Mutational series of a minibinder against 3-hydroxydecanoyl-[acyl-carrier-protein] dehydratase

The target was 3-hydroxydecanoyl-[acyl-carrier-protein] dehydratase, an enzyme of bacterial fatty acid synthesis. The site comprised an exposed β-strand edge, a neighbouring helix with hydrophobic side chains, and surrounding loops bearing charged residues.

Target sequence: MFGPGNAQLPVSNMLMLDRITKITDDSGKYSKGEIIGELDINPDLWFFQCHFPGDPVMPGCLGLDAMWQMVGFFLAWIGNPGHGRALGVGEVKFTGQVLPSAKKITYRIDMRRVISRKLVLGVADGSVELDGREIYLAKNLQVGLFTSTDHF

Starting binder, 73 residues: HLTLLELFLIAFEDFVESMRRRAPEVARLLRAKGFTARFESSIRPNDDDSVTAKSAMVFEDPDGELSKESAVQ

Structure prediction before any mutation:
């Protein structure tokens, strides 16, 4: 749990996320931790070229992947070893889109709980915001951490 | 141009496919730790042109329950 080598995940290893601007273990909607991140948007991002020709839009699944990565980052940041695997989401709602003309999206993660037994499990809610409007809403994002000794 | 509803249905289909591709590996990892594991998904279009979806590994510890402890300090 202690020591720099256990809480390291630099943002440069995370897809669809340029920076983390807040991470705590005691704030957020449930007072159990909060992570805020940002992605700068411009027309040259790779997915606008192929999704879809003539009608470019950010794929919704990439925003979900970023939110799972943020939950995994939190679990490592509080001192757990291992690599995150997305276990699921209990509910997700898509209500808007990100076009090449957008400037920046913001990810917000509110940790609900961390369970540290046979499995280190993080459960959180998340959102993606564009221009002050929540466009993706996720409840019960779940990420588990697995070590090399979990693989047989 | 695609409508918002079409974009949301495509986003959900991509989401479920991503989870479905991961599900066998995640189930194996969970079972190696002693959990049950099965993949579930569902989709429901809403009246407001949004889509509500679920996709998750459902897992339980037959020898106990998941801990209720708070975040590691």
């Amino acid at each position: 749990m202690f020591g720099p080598g256990n809480a390291q995940l630099p943002v440069s290893n995370m897809l669809m996320l340029d920076r983390i601007t807040k991470i705590t273990d005691d704030s957020g909607k449930y007072s159990k931790g909060e992570i805020i991140g940002e992605l700068d948007i411009n027309p040259d991002l790779w997915f606008f070229q192929c999704h879809f020709p003539g009608d470019p839009v950010m794929p919704g699944c990439l925003g979900l992947d970023a939110m799972w990565q943020m939950v995994g980052f939190f679990l490592a940041w509080i001192g757990n070893p291992g690599h995150g695997r997305a276990l699921g989401v209990g509910e997700v709602k898509f209500t808007g889109q990100v076009l090449p003309s957008a400037k920046k999206i913001t990810y917000r993660i509110d940790m609900r709980r961390v369970i540290s037994r046979k499995l280190v499990l993080g459960v959180a809610d998340g959102s993606v915001e564009l221009d002050g409007r929540e466009i993706y809403l996720a409840k019960n994002l779940q990420v588990g951490l697995f070590t090399s000794t979990d693989h047989f | 141009h695609l409508t918002l509803l079409e974009l949301f249905l495509i986003a959900f289909e991509d989401f479920v496919e991503s989870m479905r591709r991961r599900a066998p590996e995640v189930a194996r990892l969970l079972r190696a730790k002693g959990f049950t594991a099965r993949f579930e998904s569902s989709i429901r279009p809403n009246d407001d042109d949004s889509v509500t979806a679920k996709s998750a590994m459902v897992f339980e510890d037959p020898d106990g329950e998941l801990s209720k402890e708070s975040a590691v300090q």

In the starting complex, binder strand 2 paired through its backbone with target L87, V89, V92 and F94, while binder helix 1 lay across target L64, W68 and F146. All structures were computed, and each change in binding reflects how a structure prediction model rated the variant's interface, not a measurement. Each design was made from, and compared with, the best one so far, called the template. All mutations were in the binder.

The L4->E/F8->N design was predicted to bind about as tightly as the starting template. In helix 1, L4 had rested against target Q97, and F8 against target F94, T95 and G96. E4 only grazed the target, but N8 stayed against F94 and formed hydrogen bonds to its backbone and to Q97. These polar contacts may have offset the lost packing. Neither mutation was kept.

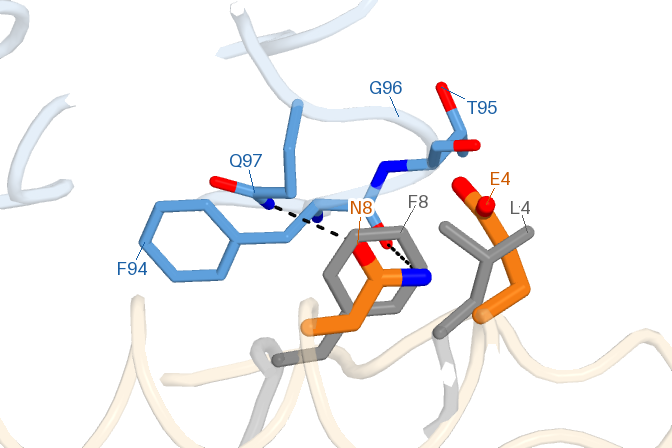
L4->E/F8->N near target F94, T95, G96 and Q97, with old side chains in gray, new ones in orange and target residues in blue. These views use one predicted model apiece and draw its polar contacts as dashes; the discussion ignores those that don't recur across predictions.

S50->I left predicted binding essentially unchanged and was not adopted. Serine and isoleucine at this strand 2 position both lay against target K93 and T95, so the larger hydrophobic side chain found no new partner.

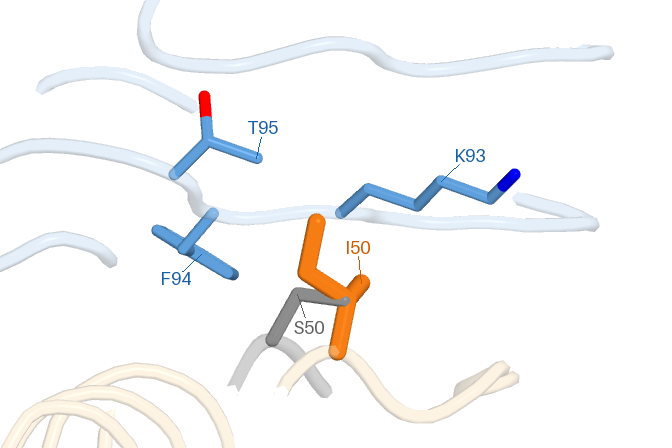
S50->I beside target K93, F94 and T95.

L30->Y was predicted to diminish binding sharply and was rejected. L30, in helix 1, had packed against target F146. The variant could not be placed reliably on the target, so its contacts were unknown. One possibility is that a bulky ring with a polar hydroxyl did not fit the space that leucine had filled.

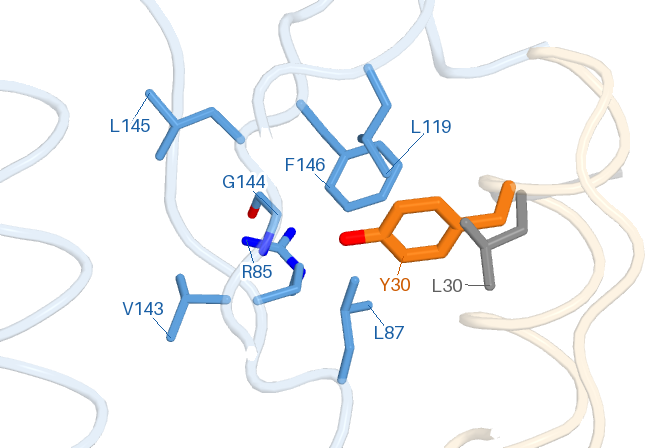
L30->Y, overlaid on the template's pose, near target R85, L87, L119 and F146.

The F12->A/S55->A design was expected to be a much stronger binder and became the template. In helix 1, F12 had only brushed target F94, whereas the smaller A12 packed against it. In strand 2, A55 preserved the backbone hydrogen bond to target V89. Binder H1 lost its hydrogen bond to target D55. Removing the ring may have let the helix sit closer, and removing the serine hydroxyl may have suited the nonpolar surroundings of V89, but neither mutation was tested alone.

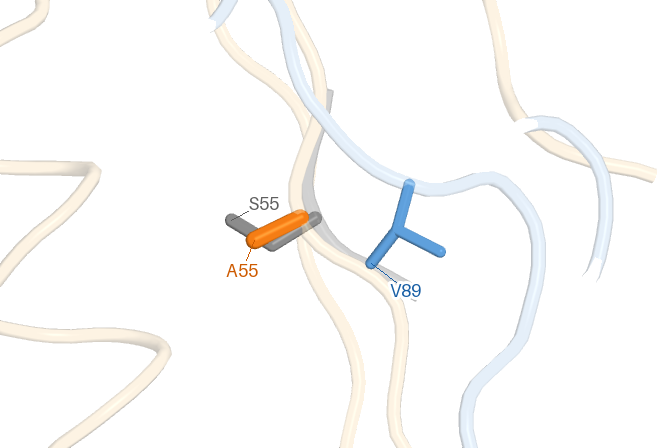
S55->A beside target V89.

With F8->I, predicted binding stayed about the same, and F8 was retained. Isoleucine covered target F94, T95 and G96 as phenylalanine had, and hydrogen bonds gained elsewhere brought no evident benefit. Together with the asparagine variant, this suggested that position 8 did not need an aromatic ring.

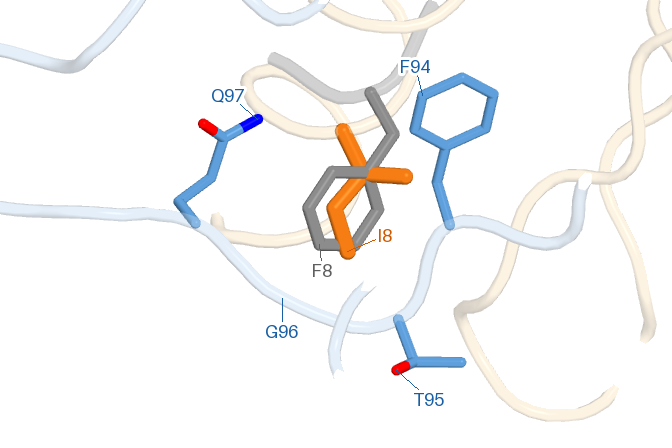
F8->I near target F94, T95, G96 and Q97.

Predicted binding was far weaker for G34->W/T52->D, which was discarded. Loop residue G34 had made only glancing contact with target K118, and T52 in strand 2 had rested on target E91. No dependable complex emerged for the variant. Aspartate could have been repelled by E91 and is a poorer strand former than threonine, while tryptophan could have strained a loop shaped around glycine. Either or both may have been responsible.

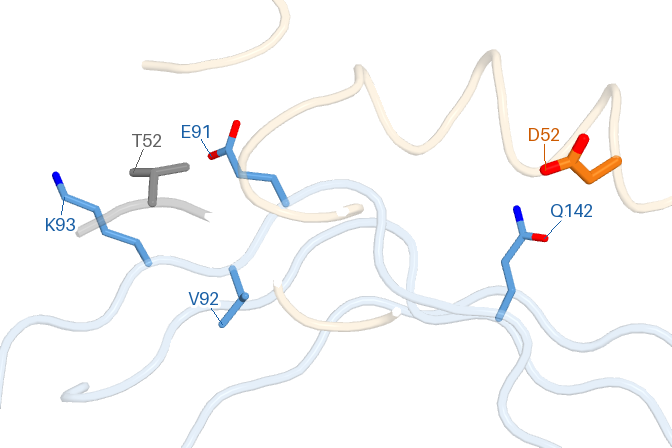
T52->D, overlaid on the template's pose, near target E91, V92, K93 and Q142.

F59->Y/K68->Y was predicted to boost binding, and both mutations were carried forward. F59, in strand 2, had packed against target L87, L119 and L121. Y59 kept the L119 contact and added a hydrogen bond to target Q142. In helix 2, K68 had lacked a consistent partner, whereas Y68 lay against that same glutamine. Tyrosine offers both a packing surface and a hydroxyl, which plausibly suited this partly polar patch, although the two contributions could not be separated.

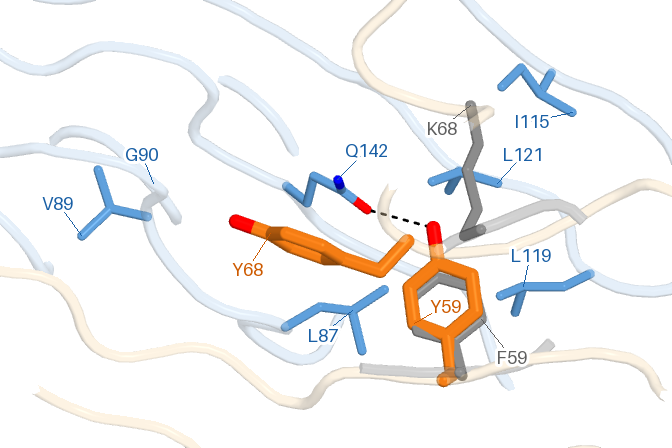
F59->Y/K68->Y among target residues including L87, L119, L121 and Q142.

The A53->F/M57->A design was expected to bind much like the template and was set aside. Both strand 2 positions kept their backbone hydrogen bonds, to target V92 and L87 respectively. F53 added packing against target L64, V92 and F94, but binder A12 lost contact with F94 and binder F15 with V92. The ring may simply have taken over surface that helix 1 already covered.

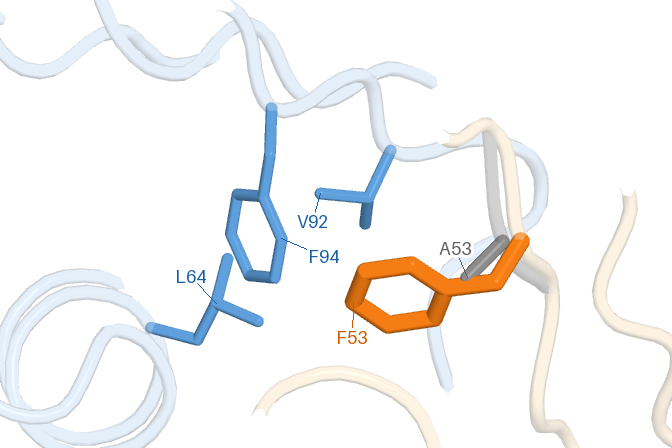
A53->F beside target L64, V92 and F94.

L7->Y made no appreciable difference to predicted binding and was not kept. L7, in helix 1, had skimmed target V57 and Q97, and tyrosine made fuller contact with V57. Extra packing on this target loop apparently counted for little.

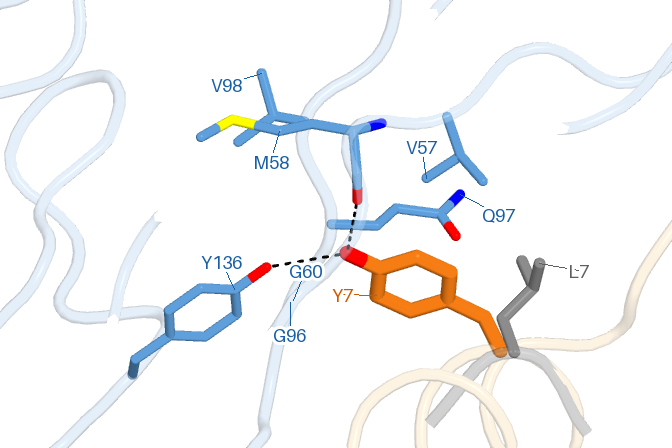
L7->Y near target V57, M58, G96 and Q97.

For D14->I/E25->V, predicted binding was comparable to that of the template, which stayed in place. Position 14 exchanged a hydrogen bond to target H51 for packing against target C61. Farther along helix 1, V25 gave up the salt bridge to target R85 and scarcely reached that residue. Either both effects were small or they cancelled.

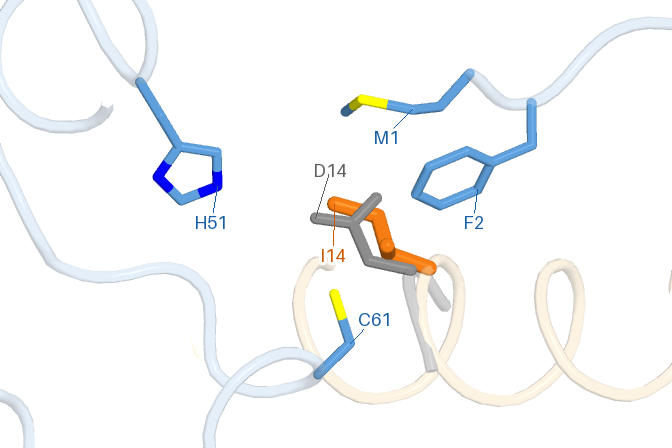
D14->I near target M1, F2, H51 and C61.

I10->Q/F35->I was predicted to leave binding much as it was, and neither mutation was retained. Q10 in helix 1 still lay against target F52, and loop residue I35 still met target K118 and L119. Both positions seemed able to supply their packing with quite different side chains.

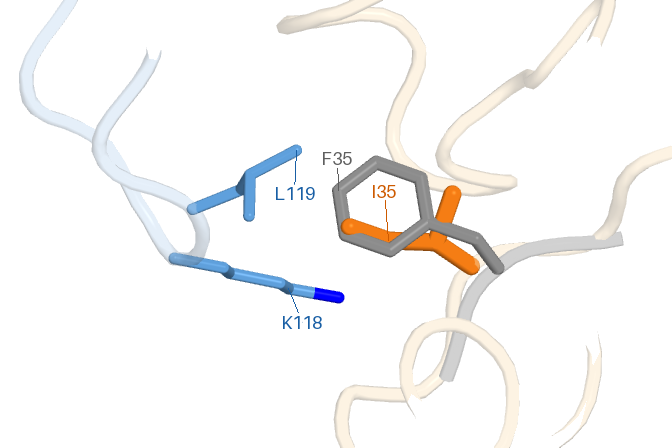
F35->I beside target K118 and L119.

The E25->S design was expected to be neither a stronger nor a weaker binder, so E25 remained. The short serine lost the salt bridge and made only marginal contact with target R85. Because this mutation was made alone, it indicated more directly that the charge pair contributed little.

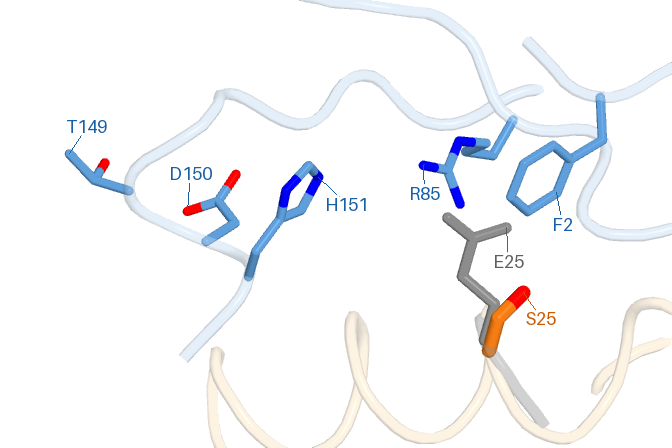
E25->S near target F2, R85, D150 and H151.

Predicted binding held roughly level with R22->Q, which was not adopted. R22, in helix 1, had formed a salt bridge with target D65, whereas glutamine had no persistent contact. This charge pair also appeared dispensable, perhaps because the cost of shedding water offsets much of a salt bridge's attraction.

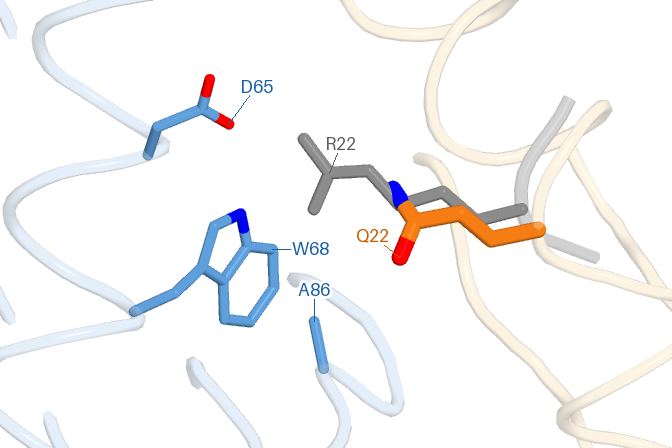
R22->Q near target D65, W68 and A86.

The F15->L design was predicted to bind more tightly and became the template. F15, in helix 1, had contacted target L64, W68, V89 and V92, of which leucine retained L64 and W68. Elsewhere, binder L2, L4 and L30 gained packing against target F52, Q97 and L119 respectively, while other contacts were lost, including the hydrogen bond from binder D14 to target H51. The smaller hydrophobic side chain may have let the helix settle better, but the local contacts alone did not explain the gain.

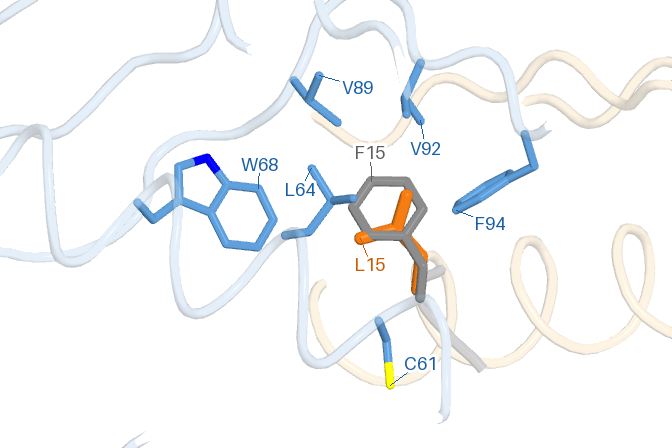
F15->L among target C61, L64, W68, V89, V92 and F94.

E25->Y/L66->F had little effect on predicted binding and was not carried forward. Y25 replaced the salt bridge to target R85 with packing, and loop residue F66 reached beyond target I115 to R117 and L121. However, binder L30 and Y59 lost contact with target L119, which may have offset the added surface.

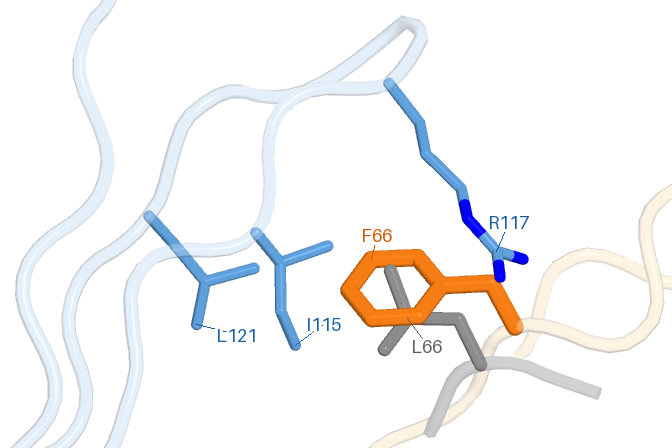
L66->F beside target I115, R117 and L121.

The K54->R design was predicted to bind about as well as the template, and K54 was kept. Arginine maintained this strand 2 position's contact with target G90 and added a hydrogen bond to its backbone. Meanwhile, binder Y68 lost the hydrogen bonds it made in the template to the backbone of target G88 and V89, suggesting a trade with no net gain.

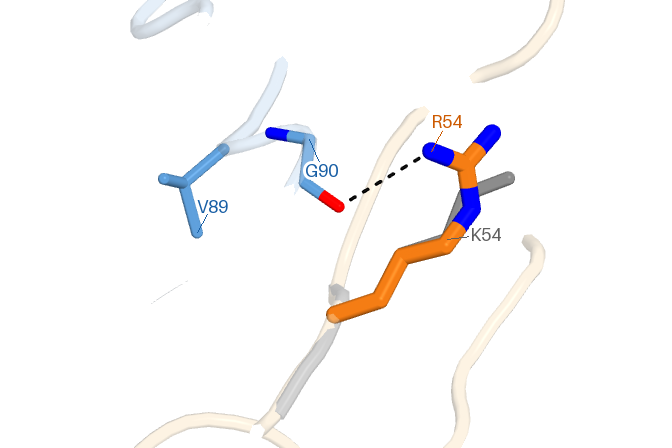
K54->R beside target V89 and G90.

With S50->E, expected binding was similar, and the template was unchanged. Glutamate rested against target K93 and T95, as serine and isoleucine had, and formed no salt bridge with K93 despite their opposite charges. The position appeared indifferent to the chemistries tried.

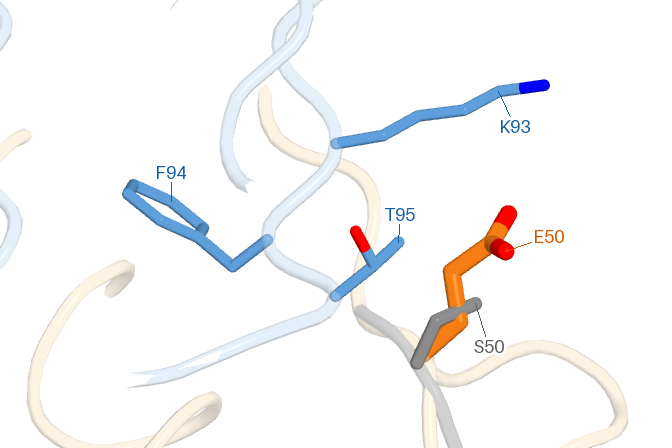
S50->E beside target K93, F94 and T95.

K33->W was predicted neither to boost nor to diminish binding appreciably and was not kept. K33, at the end of helix 1, had made a salt bridge with target D150 and a hydrogen bond to the backbone of target K118. Tryptophan lost these but kept contact with target L119 and F146 and added packing against target K118 and T149. Its broad ring may have compensated for the polar interactions.

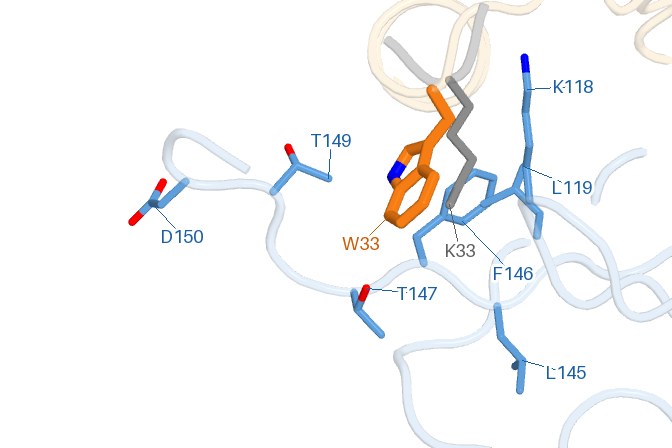
K33->W near target K118, L119, F146, T149 and D150.

The best design overall carried F12->A/F15->L/S55->A/F59->Y/K68->Y. Its interface was modelled with confidence, and it was expected to be a much stronger binder than the starting design.

Final binder sequence: HLTLLELFLIAAEDLVESMRRRAPEVARLLRAKGFTARFESSIRPNDDDSVTAKAAMVYEDPDGELSYESAVQ

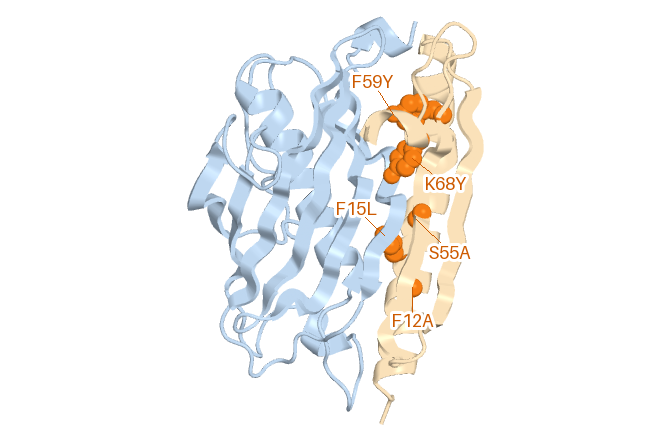
The whole final complex, with the target in pale blue, the binder in pale orange and side chains that differ from the start as orange spheres.

Taken together, the predictions favored a binder that paired positions 51, 53, 55 and 57 with the target's L87 to F94 strand edge and covered the adjoining hydrophobic surface with modestly sized nonpolar side chains. Leucine was preferred to phenylalanine at binder position 15, against target L64 and W68, and alanines at 12 and 55 were favored as a pair near target F94 and V89. Tyrosines at 59 and 68, also tested only together, were favored around target Q142, with Y68 hydrogen bonding to the target backbone in the final complex.

The predictions argued for keeping leucine and avoiding tyrosine at binder position 30, beside target F146, and against combining tryptophan at 34 with aspartate at 52, next to target E91. Binder positions 8, 25 and 50 tolerated varied side chains, the salt bridges from 22, 25 and 33 were each replaceable, and designs with added aromatic bulk at 7, 53 or 66 showed no predicted advantage.